A minibinder against the molybdopterin synthase sulfur carrier subunit

The surface our binder covers is a stretch of beta strands, the loops beside them, and a C-terminal tail that ends in two glycines. It mixes hydrophobic side chains with a few charged ones, and it belongs to the bacterial molybdopterin synthase sulfur carrier subunit. The binder, 83 residues long, lays its second and third helices across it.

Here is the target: MVKVHIPQLFRQQAGGATTVEATGTTLREIVADLVRQFPALENRVIDDAGIRPEILLAVGADEAFDANQAVAPGSEVFILPAIAGG

And here is the starting design: NYIERIIEEIKDEFEEILESIDNAEDLKELQRKLRREILKILKEVLEEYKDDPERREEMIDRLIDLFEYFVDVIEEKLEKIEQ

Structure prediction before any mutation:
């Protein structure tokens, strides 16, 4: 179980939730579980090419660059907006 | 209250810097600075409020909202410059 913090940008797509519990062992799996719960998030955070360039993902306070990186149980994931190329 | 003060100081500093910038290169550098600062503060919030979950969530939400606000303002300014 991983707690995912949802930015205001995606709040409506996530049913108004500020946090969502998701399962998975990688960021890609965790985001896929978010999309299963909230289909409107499909391809908004991670797509086939990896983490969307307009998105900053962090595990704890550490920025993530690899959609396939492992995420330990009990971790927190933060979805934040960012400008591409950052 | 220490973290709250830091958040307000960064907000004020960022607004001043943003008002003085008139080119895309400096705006992109400001985005990189914002990115580093938000992650640094997030680390402090996660550690300092671990025993007060309601306040911890409130501080996290305030930080995320502030970050989102500045990203939007920078993007708007970049669009005007890069027409």
């Amino acid at each position: 179980m991983v707690k995912v913090h949802i930015p205001q940008l995606f709040r409506q797509q996530a049913g108004g939730a500020t946090t969502v519990e998701a399962t998975g062992t990688t960021l890609r799996e965790i985001v896929a579980d978010l999309v299963r719960q909230f289909p409107a998030l499909e391809n908004r955070v991670i797509d086939d090419a990896g983490i969307r360039p307009e998105i900053l993902l962090a595990v704890g306070a550490d920025e993530a660059f690899d959609a396939n990186q492992a995420v330990a149980p009990g971790s927190e994931v933060f979805i934040l907006p960012a400008i591409a190329g950052g | 209250n220490y973290i709250e003060r830091i958040i307000e100081e960064i907000k004020d500093e960022f607004e001043e810097i943003l008002e003085s910038i008139d080119n895309a290169e400096d705006l992109k550098e400001l985005q990189r600075k914002l990115r580093r600062e938000i992650l640094k503060i997030l680390k402090e919030v996660l550690e300092e409020y671990k025993d007060d979950p309601e306040r911890r969530e409130e501080m996290i939400d305030r930080l995320i909202d502030l970050f989102e606000y500045f990203v939007d303002v920078i993007e708007e300014k970049l669009e005007k410059i890069e027409q």

Every structure is a model, and every gain, loss or tie in binding is computed rather than measured. Each step mutates the binder, beginning from the best design so far.

1. We begin with tyrosine in place of Arg56, on the third helix. The arginine forms a salt bridge with the target's Glu76, though it also lies near the like charge of the target's Lys3. The predicted affinity of this variant comes out far behind that of the starting design. Tyrosine rests against Glu76 and hydrogen-bonds to it, but the charge pairing is gone, and contacts shift around the binder's Leu42 and Leu46. A neutral hydrogen bond seems a poor substitute for the salt bridge.

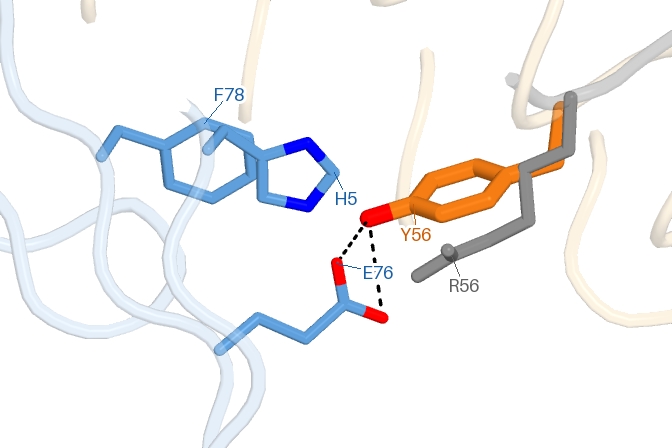
Tyrosine in place of Arg56 near target His5, Glu76 and Phe78, with the old side chain gray, the new one orange and the target's residues blue. Here and below, any dashes link polar atoms that lie close in one sampled model; the text follows the consensus of the predictions, so the two can differ.

2. Now three mutations together: histidine in place of Arg35, methionine in place of Ile60 and phenylalanine in place of Val71. On the target, Arg35 touches Leu56 and pairs with Glu63, Ile60 lies on His5 and Phe78, and Val71 meets Pro81 and Ile83. This mutant is expected to bind far less avidly than the starting design. Methionine keeps the same partners, phenylalanine adds the target's Ala82, and histidine adds Ile83 while reducing the Glu63 salt bridge to a hydrogen bond. That lost charge or crowding by the larger residues could be responsible; we cannot separate them.

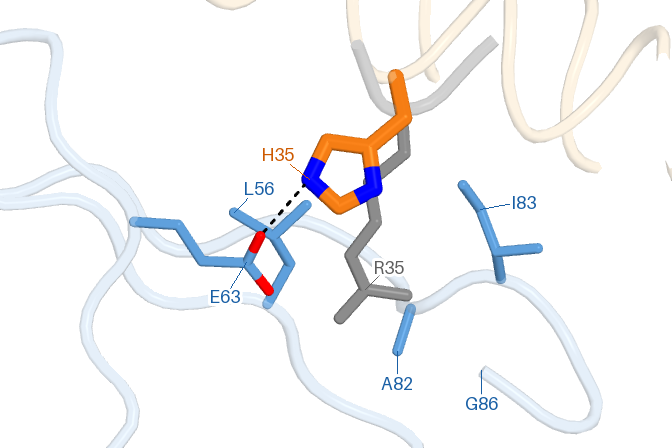
Histidine in place of Arg35, with target Leu56, Glu63 and Ile83.

3. Next is histidine in place of Arg56, the partner of the target's Glu76. With this mutation, predicted binding is poorer. Like tyrosine, histidine touches Glu76 and hydrogen-bonds to it without forming a salt bridge. Histidine is mostly uncharged at neutral pH, so the missing positive charge is again the likely cause.

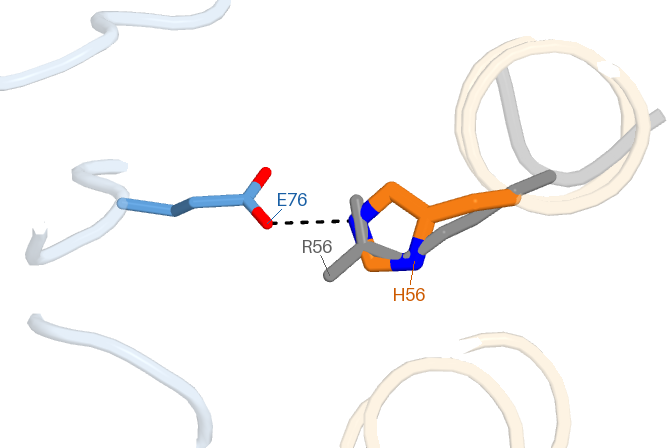
Histidine in place of Arg56, beside target Glu76.

4. This step puts alanine in place of Glu57, histidine in place of Leu63 and glutamine in place of Glu75. Glu57 pairs with the target's Lys3 while sitting near its Glu76, Leu63 has no lasting contact with the target, and Glu75 touches the target's Ile83. Basically, the trio pushes predicted binding downward. None of the new side chains holds on to the target, and a salt bridge that appears between binder Asp61 and target Arg11 does not make up the difference. Losing the Lys3 pairing may matter, as may a polar histidine disturbing the binder's own packing.

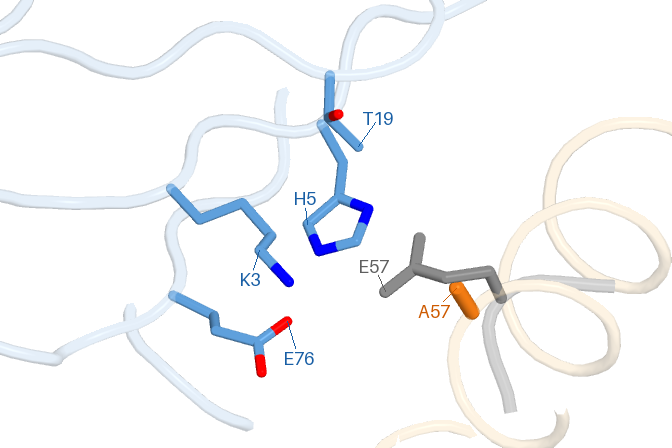
Alanine in place of Glu57, with target Lys3, His5 and Glu76.

5. We turn to histidine in place of Leu46, a second-helix residue lying against the target's Gly60 and Phe78. Grafting it onto the starting design greatly loosens the modelled grip. Histidine finds no stable partner, and the binder's Leu42 also loses touch with the target's Ala61. A glycine and an aromatic ring offer a largely nonpolar surface, which probably suits leucine much better than a polar ring.

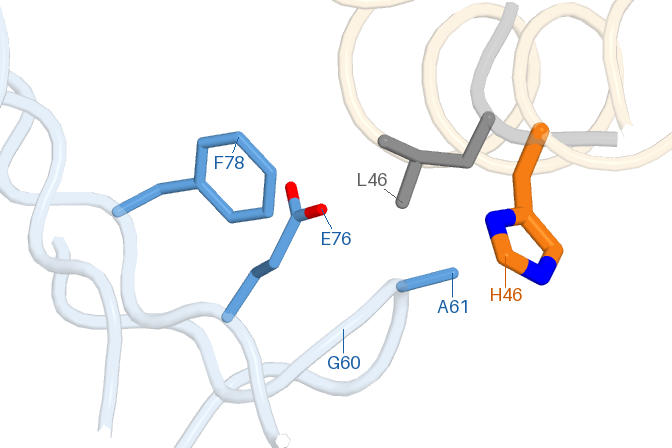
Histidine in place of Leu46, near target Gly60, Ala61 and Phe78.

6. Here we have isoleucine in place of Phe67, which sits on the target's Leu80 and Pro81 from the third helix. Set against the starting design, the computed affinity comes out about even. Isoleucine keeps both contacts and reaches the target's Ile83, while binder Gln31 and Leu34 pick up contacts with the tail. Apparently a hydrophobic side chain can serve here without being aromatic. With no clear gain, the phenylalanine stays.

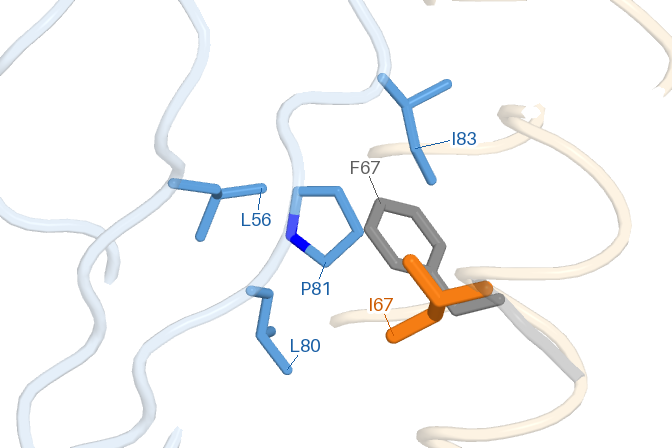
Isoleucine in place of Phe67, with target Leu80, Pro81 and Ile83.

7. Consider arginine in place of Glu68. The glutamate nestles against the target's Pro7, Gln8 and Pro81, and hydrogen-bonds to the backbone of Gln8 and Leu9. The model says this mutant should bind far less avidly than the starting design. Of those contacts, arginine retains only Pro81. A carboxylate can accept hydrogen bonds from a loop's backbone amides, whereas arginine is a donor, so the mutation probably removes an anchor.

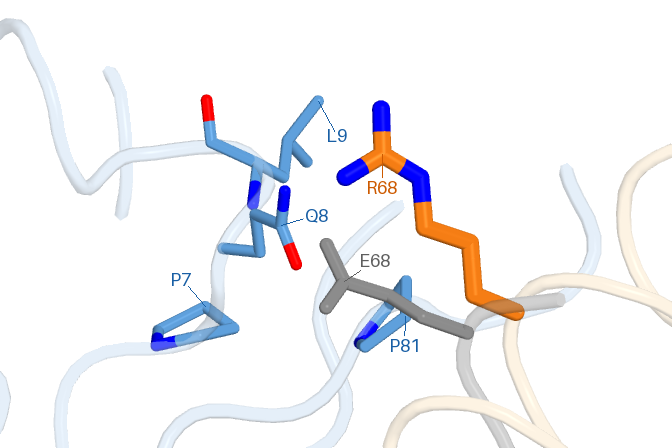
Arginine in place of Glu68, with target Pro7, Gln8, Leu9 and Pro81.

8. Now glycine in place of Gln31, a second-helix residue that leans on Ile83 in the target's tail. If we make this mutation, binding is predicted to be better. Glycine only grazes Ile83, and the contacts do not explain the gain. Perhaps removing the side chain leaves the tail more room. We carry Gly31 forward in the best design so far.

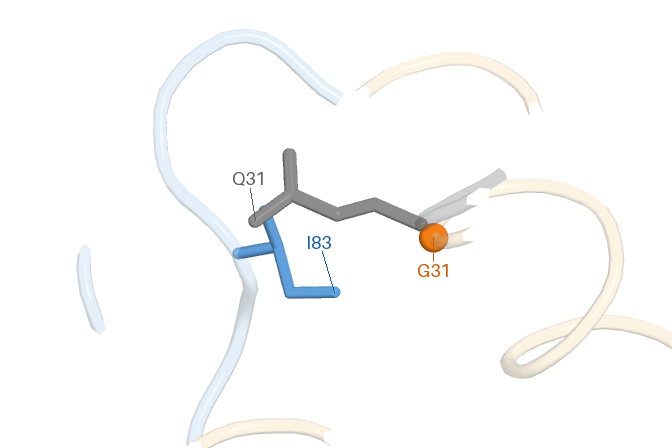
Glycine in place of Gln31, beside target Ile83.

9. About a turn away, we try tyrosine in place of Lys28, which has no persistent contact with the target. The mutation pushes computed binding upward. The ring lies against the target's Ile83, Gly85 and Gly86, extending the interface to the tip of the tail. Glycines leave their backbone exposed, and a flat aromatic ring is plausibly a good surface for them to settle on. Tyr28 joins Gly31 in the best design so far.

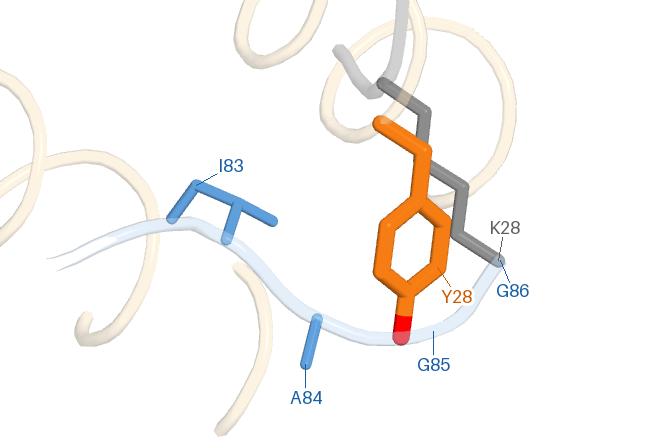
Tyrosine in place of Lys28, along target Ile83, Ala84, Gly85 and Gly86.

10. Next comes serine in place of Leu39, which only brushes the target's Leu56, Ala58, Ala61 and Glu63. Adding it to the best design so far loosens the predicted grip. Serine does make a hydrogen bond to the backbone of Ala61. But leucine, even loosely fitted, may shield this patch from water and support its own helix, and that could be worth more than the new bond.

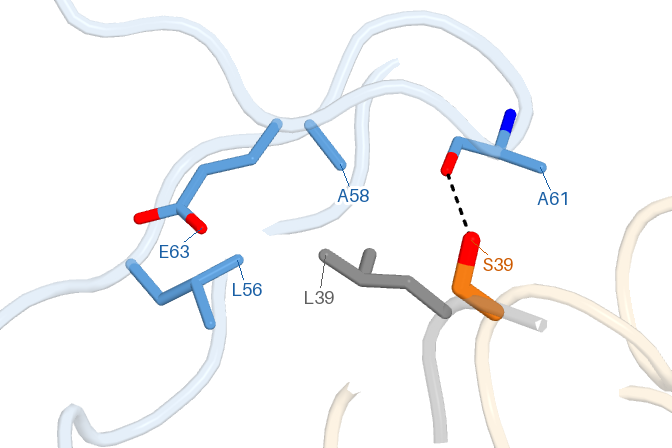
Serine in place of Leu39, facing target Leu56, Ala58, Ala61 and Glu63.

11. We return to the residue paired with the target's Glu76, putting lysine in place of Arg56. The modelled affinity comes out roughly level with the best design so far. Lysine preserves the salt bridge, which tyrosine and histidine did not, so the positive charge looks like the feature that counts. We keep the arginine.

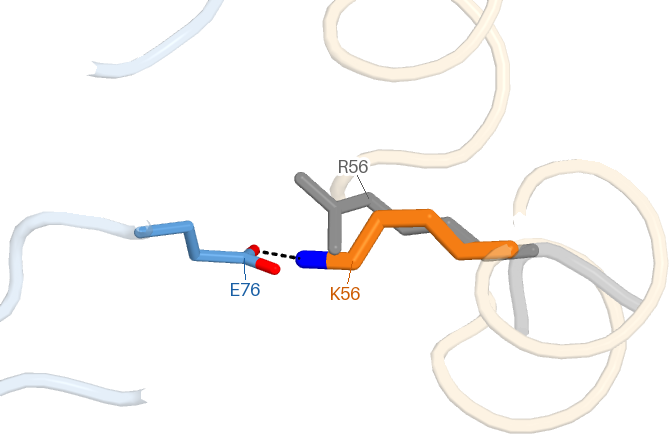
Lysine in place of Arg56, beside target Glu76.

12. This step combines methionine in place of Lys43, asparagine in place of Arg56 and serine in place of Glu68. On the target, the old residues respectively touch Ala61, pair with Glu76 and bond to the backbone of Gln8 and Leu9. The mutant is expected to bind much less avidly than the best design so far. Methionine spreads over the target's Gly60, Ala61 and Phe78, but asparagine lets go of Glu76 and serine merely skims Pro7 and Pro81. The earlier single mutations make these two lost polar interactions the likely cause, though neither is isolated here.

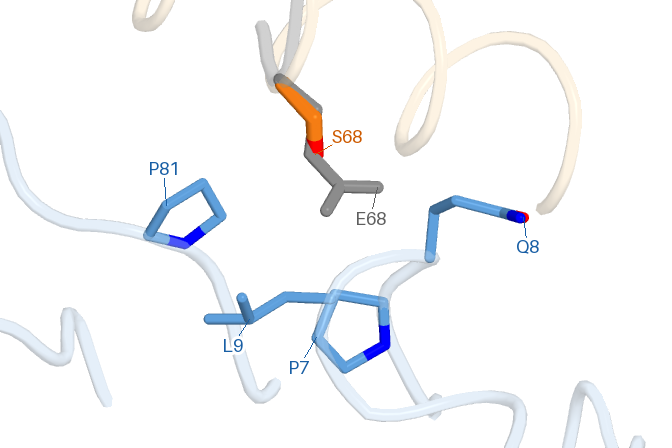
Serine in place of Glu68, with target Pro7, Gln8, Leu9 and Pro81.

13. Now we take arginine in place of Lys43, the second-helix residue resting on the target's Ala61. With this mutation alone, predicted binding is comparable. Arginine keeps that contact, hydrogen-bonds to the Ala61 backbone and forms a salt bridge with the target's Asp62. Such bonds may gain little where water competes for the same groups. The best design so far stays unchanged.

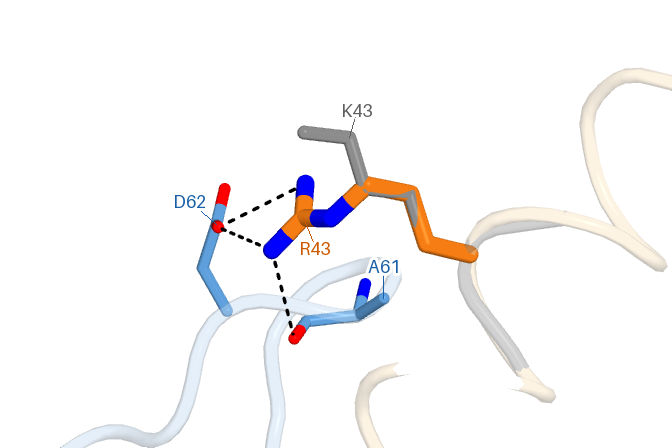
Arginine in place of Lys43, with target Ala61 and Asp62.

14. Here we put glycine in place of Arg35, isoleucine in place of Leu39 and lysine in place of Glu68. Arg35 touches the target's Leu56 and pairs with its Glu63, Leu39 sits loosely nearby, and Glu68 holds the backbone of the target's Gln8 and Leu9. Together they push predicted binding sharply downward. Isoleucine fits more closely against target Leu56, Ala61 and Glu63, but glycine gives up the salt bridge, and lysine keeps only the target's Pro81. The lysine echoes the arginine of step 7, although losing Arg35 may contribute too.

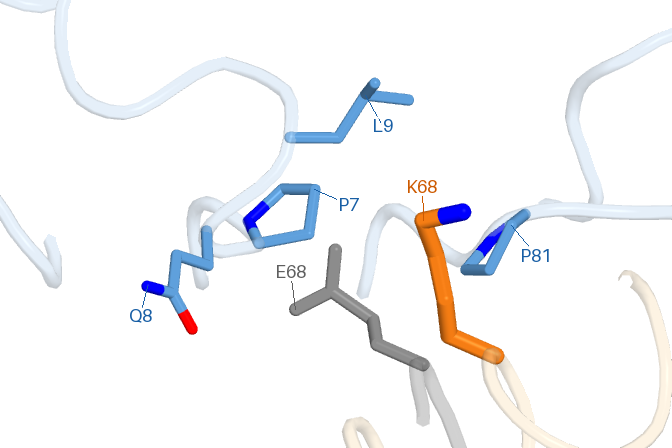
Lysine in place of Glu68, with target Pro7, Gln8, Leu9 and Pro81.

15. Now histidine in place of Tyr28, tyrosine in place of Leu39 and tyrosine in place of Glu75. On the target, Tyr28 covers Ile83, Gly85 and Gly86, Leu39 lightly meets the patch around Ala58, and Glu75 touches Ile83. Grafting these onto the best design so far weakens its computed grip. Hydrogen bonds appear from His28 to the target's Ala84 backbone, from Tyr39 to its Glu63, and from Tyr75 to its Ala82 and Ala84 backbone. Yet the ring contact along the terminal glycines is gone. Given step 9, that loss is a reasonable suspect, but any of the three mutations could be at fault.

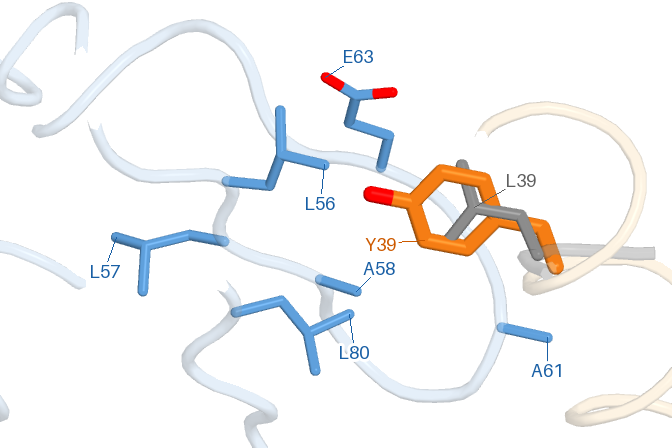
Tyrosine in place of Leu39, with target Leu56, Ala58, Ala61 and Glu63.

16. We try serine in place of Lys40, arginine in place of Lys43 and tyrosine in place of Phe67. Lys40 does not engage the target, Lys43 rests on its Ala61, and Phe67 lies on its Leu80 and Pro81. The predicted affinity comes out ahead of the best design so far, and all three are kept. Serine makes no lasting contact, and arginine repeats its bonds to target Ala61 and Asp62. Tyrosine preserves the ring's contacts and adds a hydrogen bond to the Pro81 backbone. Since Arg43 alone made little difference, that bond is an attractive explanation, but Ser40 or the combination could also account for the gain.

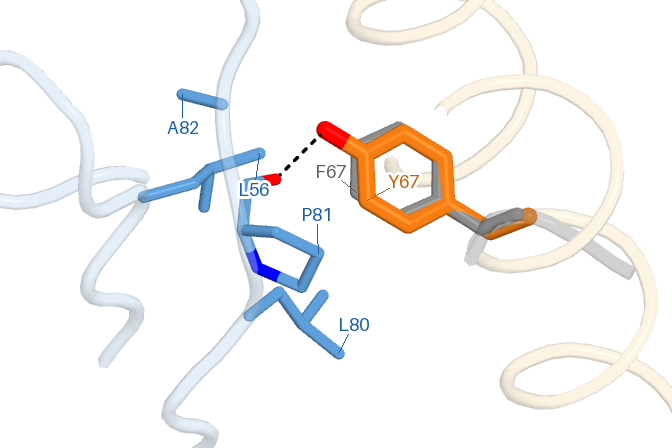
Tyrosine in place of Phe67, with target Leu56, Leu80, Pro81 and Ala82.

That gives us the best design overall, carrying Tyr28, Gly31, Ser40, Arg43 and Tyr67. It is predicted to bind far better than the starting design, and the model is confident of its interface.

Its sequence is: NYIERIIEEIKDEFEEILESIDNAEDLYELGRKLRREILSILREVLEEYKDDPERREEMIDRLIDLYEYFVDVIEEKLEKIEQ

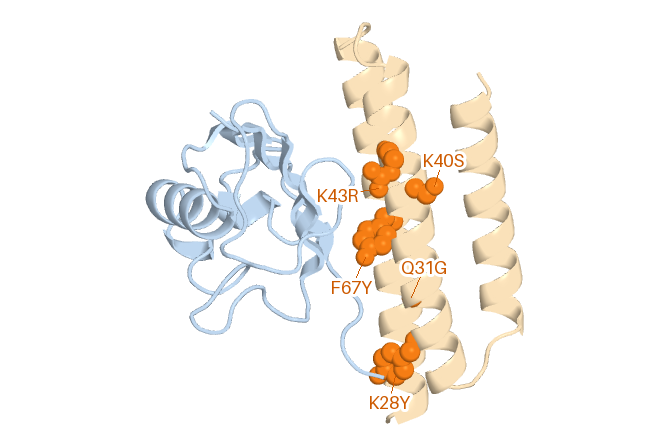
The whole final complex, with the target pale blue, the binder pale orange and the side chains that differ from the start as orange spheres.

So what does this target want from a binder? The predictions favor a hydrophobic center, with binder Leu42, Leu46, Ile60 and Ile64 around the target's Phe78, and a nonpolar or aromatic residue at binder position 67 over the target's Leu80 and Pro81. They favor glutamate at position 68 for the backbone of the target's Gln8 and Leu9, and arginine or lysine at position 56 for its Glu76. Binder Arg35 and Glu57, paired with target Glu63 and Lys3, look worth keeping, though they were changed only in combinations. Along the target's tail, the predictions favor tyrosine at binder position 28 and glycine at 31.

They argue against a positive charge at binder position 68, a neutral ring at 56, histidine at 46 and serine at 39. Above all, they discourage giving up a salt bridge or hydrophobic cover just to gain a hydrogen bond.